Biochemist: The target is an N-acetyltransferase domain-containing protein from Bacilli.

Target sequence: MELRPETVTEKDYEQLLKIWEASVKATHDFLDPADLEALKTEIPTFLPLLQVTFWLDGNEVVGFSGTQSDHLEMLFLDPTFFHQGYGSVILKQLIKDQDVRFVDVNQDNLAAKHFYEKNGFELIDVSPLDGQGRPYPIEHRALVTEKG

Starting minibinder sequence: MNVRELLERIARVAEREDGEMYGVVMEILRKIRTEQDMYYALGMLLSLFRTHPIMKRIKRRLLSEMSEEERREYERLKRESRRRVREFLQRLN

This is the structural model for those sequences.
């Protein structure tokens, strides 16, 4: 199975933010509405800095990714597509077609950690503080390339 | 060379090469308030260097005016910009 990639541009940002918000509400512990809204207003500032891709199954947008060089910076699925194998399909296509090799995962996000481990991203380092200086350890993971 | 000097140099090259694109570059730079914002602005310009034909010309002109040392610093600032963007994006995980 392969999904159809489409490059995201500014006209698509409203749809992207709806997917992001739905995904975060379904998977993250923080529920402070003010913090969520602040992040929503900041995201469009950073999307032009990334290679941002919608992933489609037929006419339905399953989720989106954002990459910067060989690093996967964002990967969010619409919750209606959770637990159906779409994440792994997208990740394999990102590795193949966008040369993704690295990802950072919040250590406390056990589902994401398991997902990337299952897909061949091994732990190479842990930073004890996140990029905001908060005590939320970040795992740095790299794709293991196997010959046999 | 530091990130402020690189941004100013990009602006000067853009001004010489294309007035409309100079306007775009200056709008990006106008929003800078902190050193962090300088790296975000650089990130936006790097994206334009990859995707916009006029900005590709501006990049070629910019690089042609650099010494080998300045080009190594340019590459270092690119990596730093990417790292700072990544650190911000960790808030979205």
């Amino acid at each position: 199975m392969e999904l159809r990639p489409e490059t995201v541009t500014e006209k698509d940002y409203e749809q992207l933010l709806k997917i992001w918000e739905a995904s975060v509400k379904a998977t993250h512990d923080f529920l402070d509405p003010a913090d969520l809204e602040a992040l929503k207003t900041e995201i469009p500032t950073f999307l032009p800095l990334l290679q941002v891709t919608f992933w489609l199954d037929g006419n339905e947008v399953v989720g989106f990714s954002g990459t910067q060089s060989d690093h996967l910076e964002m990967l969010f699925l619409d919750p209606t597509f959770f637990h159906q194998g779409y994440g792994s399909v997208i990740l394999k296509q990102l590795i193949k077609d966008q040369d993704v090799r690295f990802v950072d995962v919040n250590q406390d996000n056990l589902a994401a950690k398991h997902f990337y481990e299952k897909n061949g991203f091994e732990l190479i380092d842990v930073s004890p503080l996140d990029g905001q200086g908060r005590p939320y350890p970040i795992e740095h993971r790299a794709l293991v390339t196997e010959k046999g | 060379m530091n990130v402020r000097e690189l941004l100013e140099r990009i602006a000067r090259v853009a001004e010489r090469e294309d007035g409309e694109m100079y306007g775009v570059v200056m709008e990006i730079l106008r929003k800078i308030r902190t050193e962090q914002d300088m790296y975000y602005a650089l990130g936006m310009l790097l994206s334009l260097f990859r995707t916009h034909p006029i900005m590709k010309r501006i990049k070629r002109r910019l690089l042609s005016e650099m010494s080998e040392e300045e080009r190594r610093e340019y590459e270092r600032l690119k990596r730093e910009s990417r790292r700072r963007v990544r650190e911000f994006l960790q808030r979205l995980n």

All structures and outcomes here are a model's predictions, plausible but unconfirmed by measurement.

What does the first mutation, G43L, do?

Structural biologist: Gly43, in the binder's third helix, only grazes target Leu49. Leucine is predicted to weaken binding, so the starting design remains our baseline. The variant has no reliable pose, but there may be little room for a side chain here.

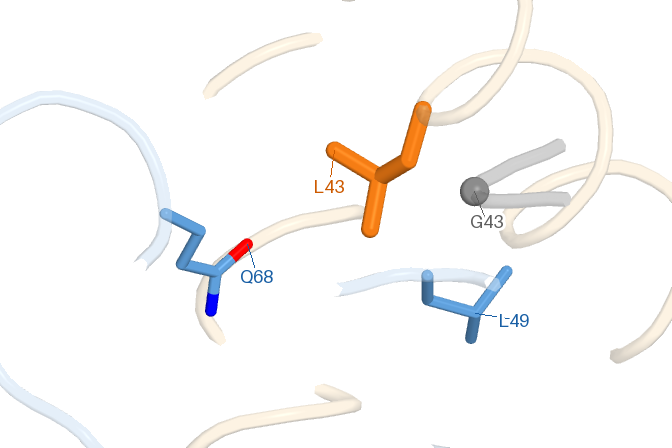
G43L near target Leu49 and Gln68, with the old residue gray, the new one orange and target residues blue. Throughout, dashed lines are the polar contacts of just the one model drawn; some don't hold up in repeat predictions, and the text doesn't count them.

Biochemist: What about R86Y?

Structural biologist: Arg86, in the binder's fifth helix, lies against target His71 and Glu73, hydrogen bonding to the former and forming a salt bridge with the latter. Tyrosine brings a large predicted loss. Its placement is uncertain, but a neutral ring presumably cannot replace the charge pairing.

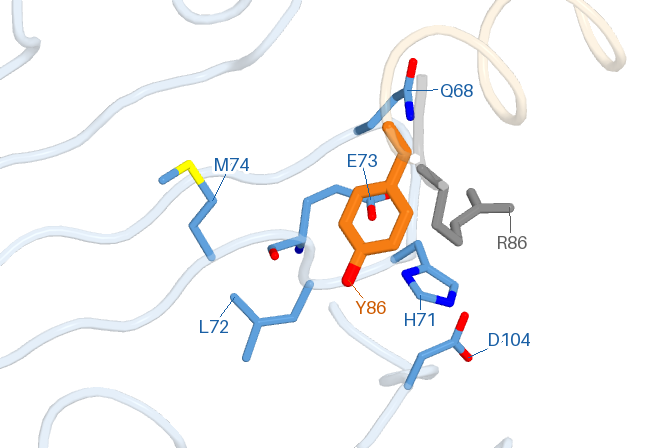
R86Y overlaid on the baseline pose, near target His71 and Glu73.

Biochemist: And S47W?

Structural biologist: Binder Ser47 hydrogen bonds to the backbone of target Pro48. The mutation is predicted to be very harmful. No dependable pose emerges; tryptophan is probably too bulky for a polar contact so near the target's main chain.

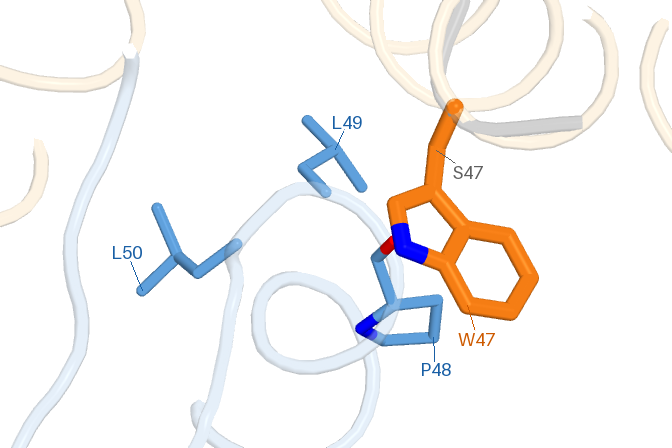
S47W overlaid on the baseline pose, near target Pro48, Leu49 and Leu50.

Biochemist: How does G43D fare?

Structural biologist: This again replaces the glycine skimming target Leu49, and the predicted loss is large. The new contacts are unclear, though aspartate could add to any crowding the cost of burying charge beside a hydrophobic residue.

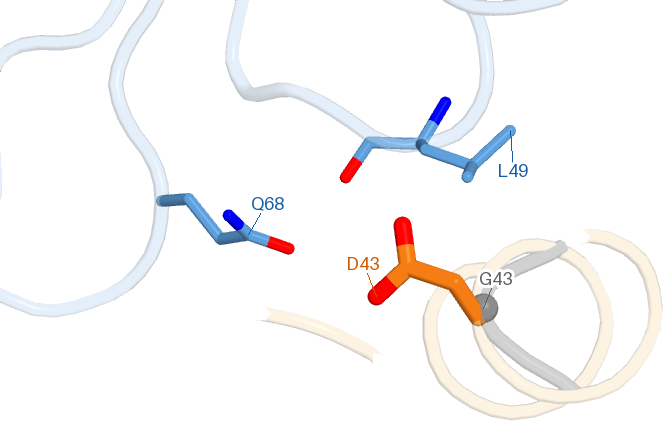
G43D beside target Leu49 and Gln68.

Biochemist: What happens with R86P?

Structural biologist: It removes the arginine that engages target His71 and Glu73, and is predicted to weaken binding sharply. The binder cannot be placed with confidence. Proline cannot form the salt bridge and may also distort the helix.

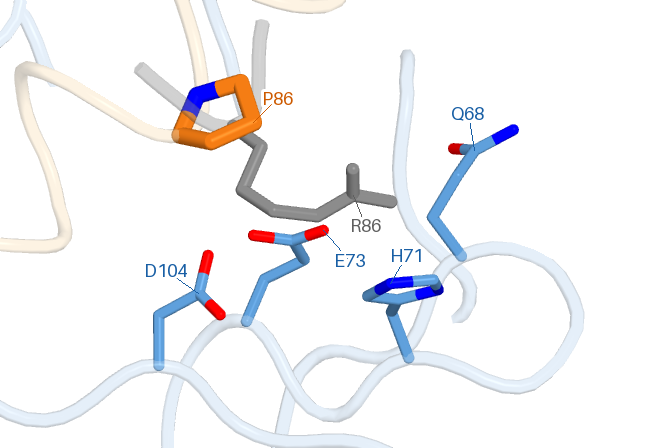
R86P beside target His71 and Glu73.

Biochemist: And M44H?

Structural biologist: Binder Met44 rests on target Leu49. Histidine gives a predicted gain and joins the baseline. It touches target Pro48 as well as Leu49, while binder Asn93 gains a hydrogen bond to the backbone of target Glu73. The flat ring may cover this patch better than flexible methionine.

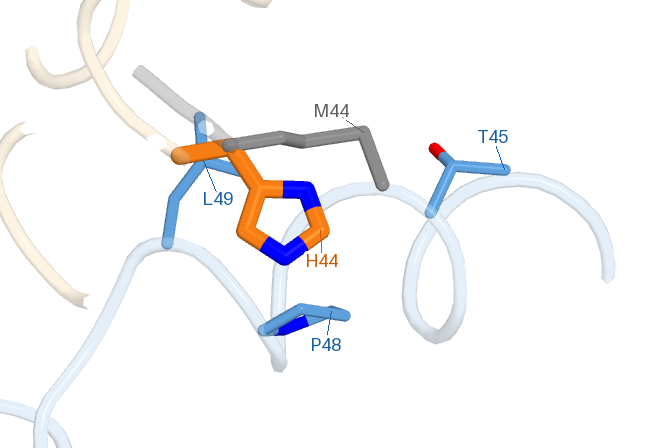
M44H beside target Thr45, Pro48 and Leu49.

Biochemist: What does Q90K do?

Structural biologist: Binder Gln90 contacts target Ile138 and hydrogen bonds to the target's Asp104 and Gly131 backbone. Lysine is predicted to be very harmful. There is no trustworthy pose, but the site may need an amide, which both donates and accepts hydrogen bonds, whereas lysine only donates.

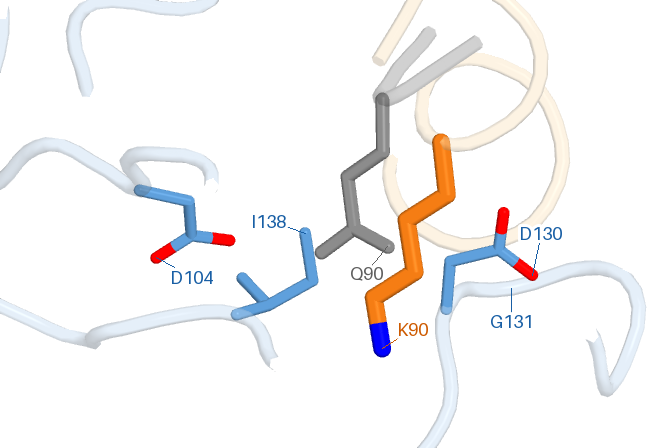
Q90K among target Asp104, Gly131 and Ile138.

Biochemist: How about L92V?

Structural biologist: Near the binder's C-terminus, Leu92 sits against target Leu39, Ile43 and Met74. Valine is predicted to strengthen binding and is carried forward. It keeps Ile43 and meets target Trp20 through both packing and a hydrogen bond from its own backbone. Binder Asn93 now touches target Phe76. The shorter side chain may let the helix end settle closer.

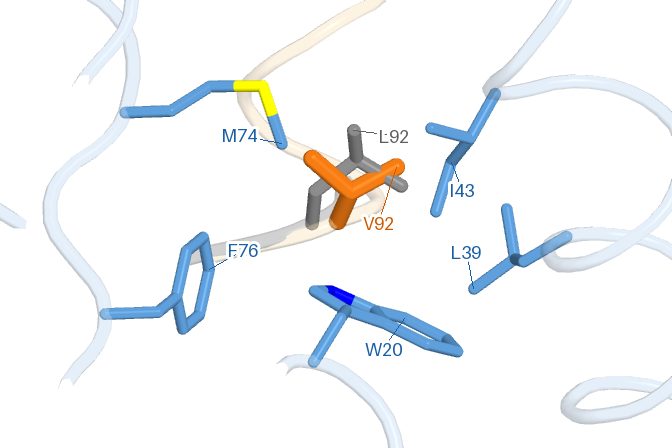
L92V among target Trp20, Leu39, Ile43 and Met74.

Biochemist: And F88I?

Structural biologist: Binder Phe88 lies against target Glu42 and Phe46. The result is a large predicted loss. Isoleucine retains only Phe46, and binder Arg82 loses target Ser69, although binder Glu87 and Leu89 pick up target Gln132 and Met74, respectively. A broad aromatic face probably covers this target helix better than a branched chain.

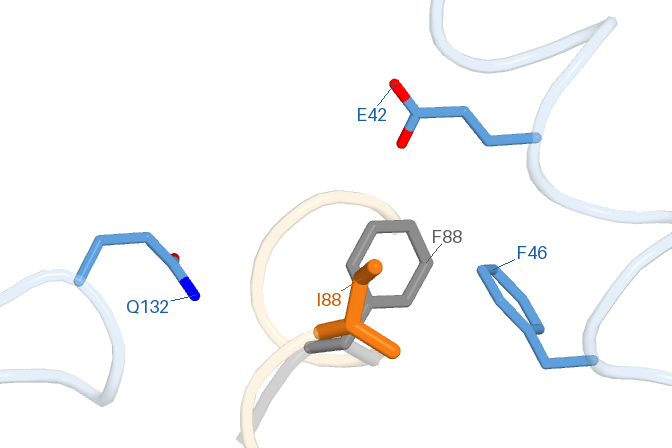
F88I beside target Glu42, Phe46 and Gln132.

Biochemist: What comes of R86L?

Structural biologist: The baseline arginine still pairs with target Glu73 and bonds to His71. Leucine is predicted to weaken binding greatly. Its pose is unresolved, but since leucine suits helices, the missing polar contacts are a likelier cause than helix damage.

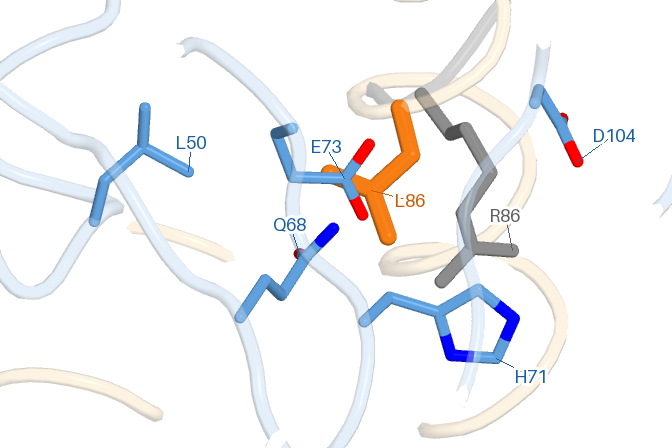
R86L overlaid on the baseline pose, near target His71 and Glu73.

Biochemist: What about L89F?

Structural biologist: Binder Leu89 touches target Leu50 and Glu73. Phenylalanine is predicted to be harmless but no real help, so leucine stays. The ring adds target Phe46 and Met74. Binder Arg86 and Gln90 also gain contact with target Asp104, and binder Phe88 with target Ile43. These added contacts do not explain the unchanged outcome.

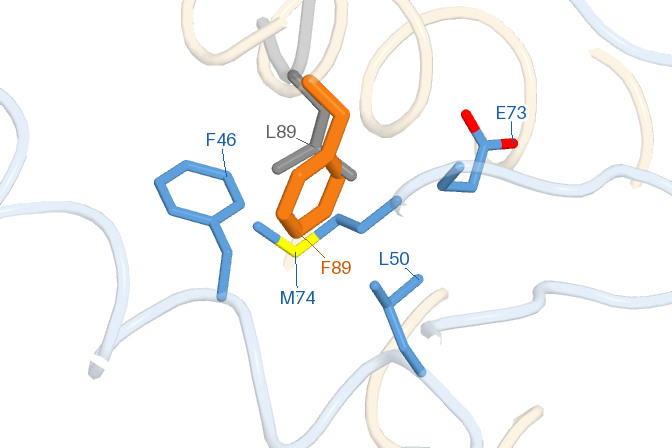
L89F among target Phe46, Leu50, Glu73 and Met74.

Biochemist: And R86M?

Structural biologist: Methionine replaces the arginine held by target His71 and Glu73, at a large predicted loss. No convincing pose results. Length and flexibility apparently cannot substitute for arginine's charged tip.

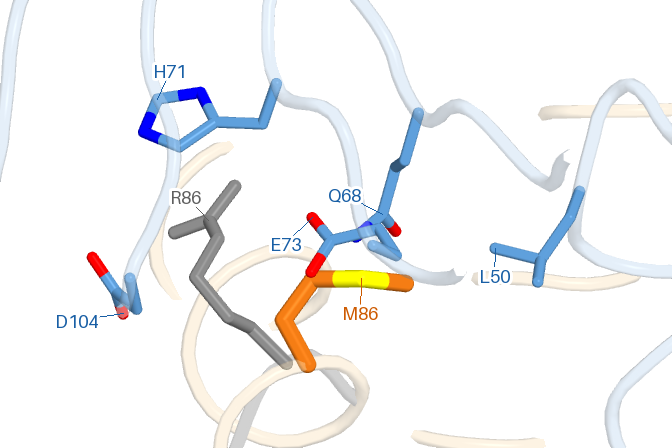
R86M overlaid on the baseline pose, near target His71 and Glu73.

Biochemist: How does S47N turn out?

Structural biologist: Binder Ser47 bonds to the target's Pro48 backbone and now also touches Leu49. Asparagine is predicted to be helpful and enters the baseline. It preserves those contacts, and also lies against target Leu50 and bonds to its backbone. The compact amide seems to reach main-chain groups beyond serine's range without tryptophan's bulk.

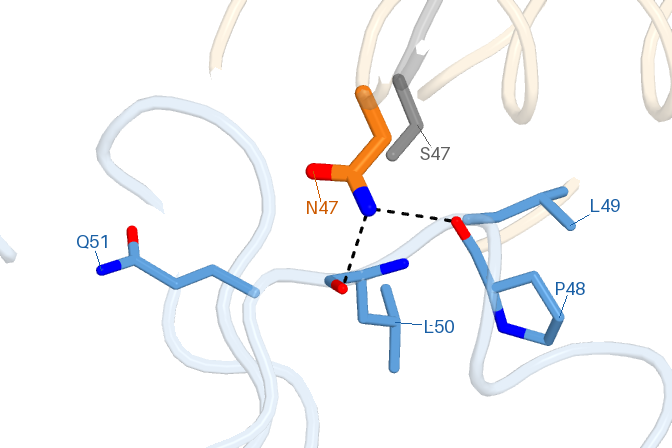
S47N beside target Pro48, Leu49, Leu50 and Gln51.

Biochemist: What about the trial with R82E/F88W?

Structural biologist: Binder Arg82 touches target Gln68 and Ser69, its backbone bonding to Gln68, while binder Phe88 rests on target Glu42 and Phe46. Together the mutations give a predicted gain, and both are kept.

Glu82 retains the Gln68 contacts and hydrogen bonds to Ser69. Trp88 extends the packing to target Leu39 and Ile43. Elsewhere in the binder, Tyr40 reaches target Leu49, Asn47 bonds to the target's Gln51 backbone, Arg50 shifts from target Gln51 to Gln68, and Arg91 leaves target Leu39. The larger ring plausibly buries more hydrophobic surface, but this trial cannot separate the mutations' effects.

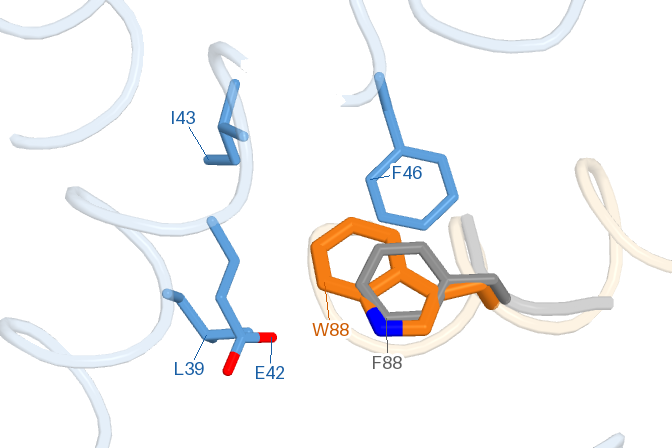
F88W beside target Leu39, Glu42, Ile43 and Phe46.

Biochemist: What does R86Y do on this baseline?

Structural biologist: Binder Arg86 has the same target partners, His71 and Glu73. Tyrosine is again predicted to be very harmful. It abandons them to touch and hydrogen bond to target Asp104. Binder Arg50 and Lys78 lose their bonds to target Ser69, and binder Trp88 loses target Leu39, although binder Arg91 gains a salt bridge with target Glu42. The new contacts apparently cannot replace the pairing with Glu73.

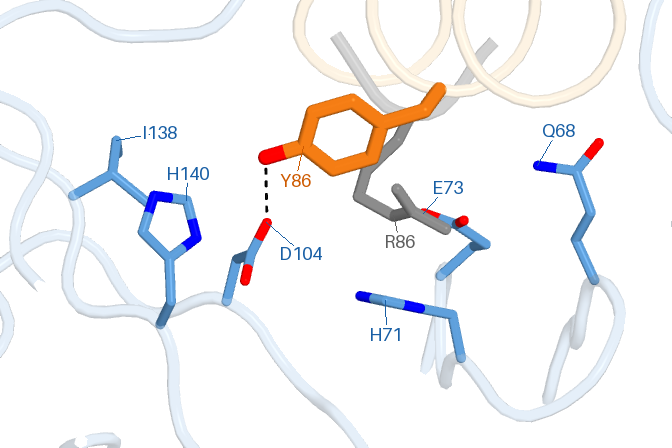
R86Y among target His71, Glu73 and Asp104.

Biochemist: And Y40M/W88N?

Structural biologist: Binder Tyr40 contacts target Phe46 and Leu49, and binder Trp88 spans target Leu39, Glu42, Ile43 and Phe46. The pair is predicted to weaken binding. Met40 keeps only Leu49, Asn88 keeps only Phe46, and binder His44 loses Leu49. Binder Leu89 gains Phe46 and binder Arg91 pairs with Glu42, but the lost aromatic coverage probably outweighs that. Neither mutation can be blamed alone.

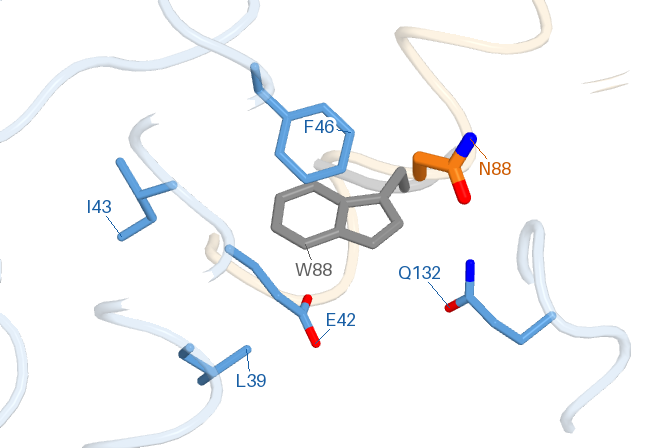
W88N beside target Leu39, Glu42, Ile43 and Phe46.

Biochemist: How about H44R/W88F?

Structural biologist: Binder His44 covers target Pro48 and Leu49, while binder Trp88 spans the same helical patch as before. This trial yields a predicted loss. Arg44 keeps histidine's partners, but Phe88 gives up target Leu39 and Ile43, while binder Arg91 gains Leu39 and a salt bridge with target Glu42. The smaller ring may be responsible, though Arg44 could contribute.

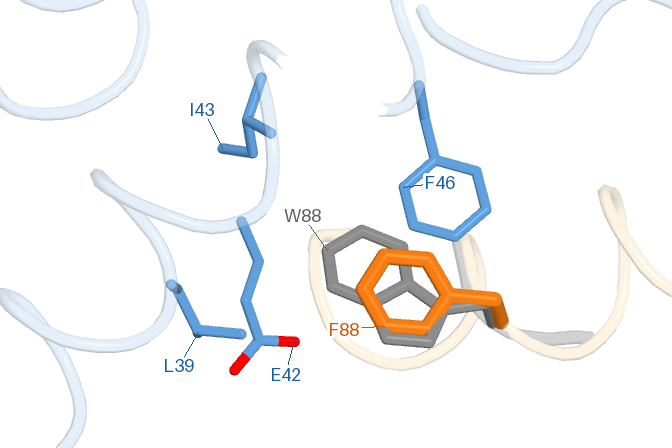
W88F beside target Leu39, Glu42, Ile43 and Phe46.

Biochemist: Which design is best overall?

Structural biologist: The one carrying M44H/S47N/R82E/F88W/L92V. It shows a large predicted gain over the start, with a confidently modelled interface.

Its sequence: MNVRELLERIARVAEREDGEMYGVVMEILRKIRTEQDMYYALGHLLNLFRTHPIMKRIKRRLLSEMSEEERREYERLKRESERRVREWLQRVN

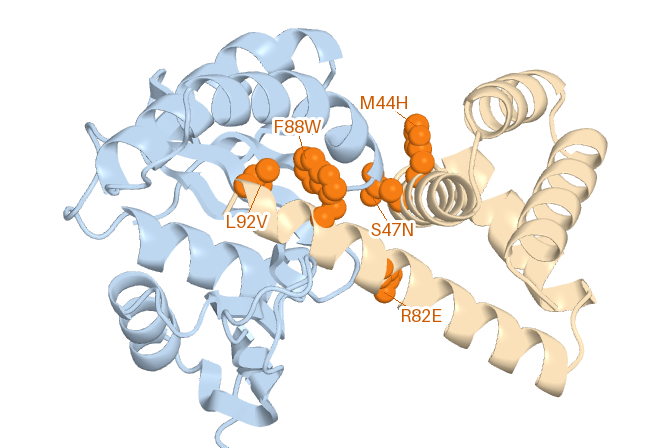
The whole complex, with the target pale blue, the binder pale orange and side chains that differ from the start as orange spheres.

Biochemist: So what does this target want from a binder?

Structural biologist: On the binder's fifth helix, the predictions favor Arg86 against target His71 and Glu73, and Gln90 by target Gly131 and Ile138. They favor a broad aromatic at binder position 88 over the target helix from Leu39 to Phe46, with tryptophan doing best, alongside Glu82 facing target Ser69. Compact valine suits position 92 by target Trp20, while position 89 accepts leucine or phenylalanine.

On the third helix, they favor His44 over target Pro48 and Leu49, and Asn47 bonding to the neighboring target backbone. Binder Tyr40 covers target Phe46 and Leu49, though its contribution is not isolated.

The predictions argue against uncharged replacements for binder Arg86, lysine at 90, nonaromatic residues at 88, tryptophan at 47, and leucine or aspartate in place of Gly43.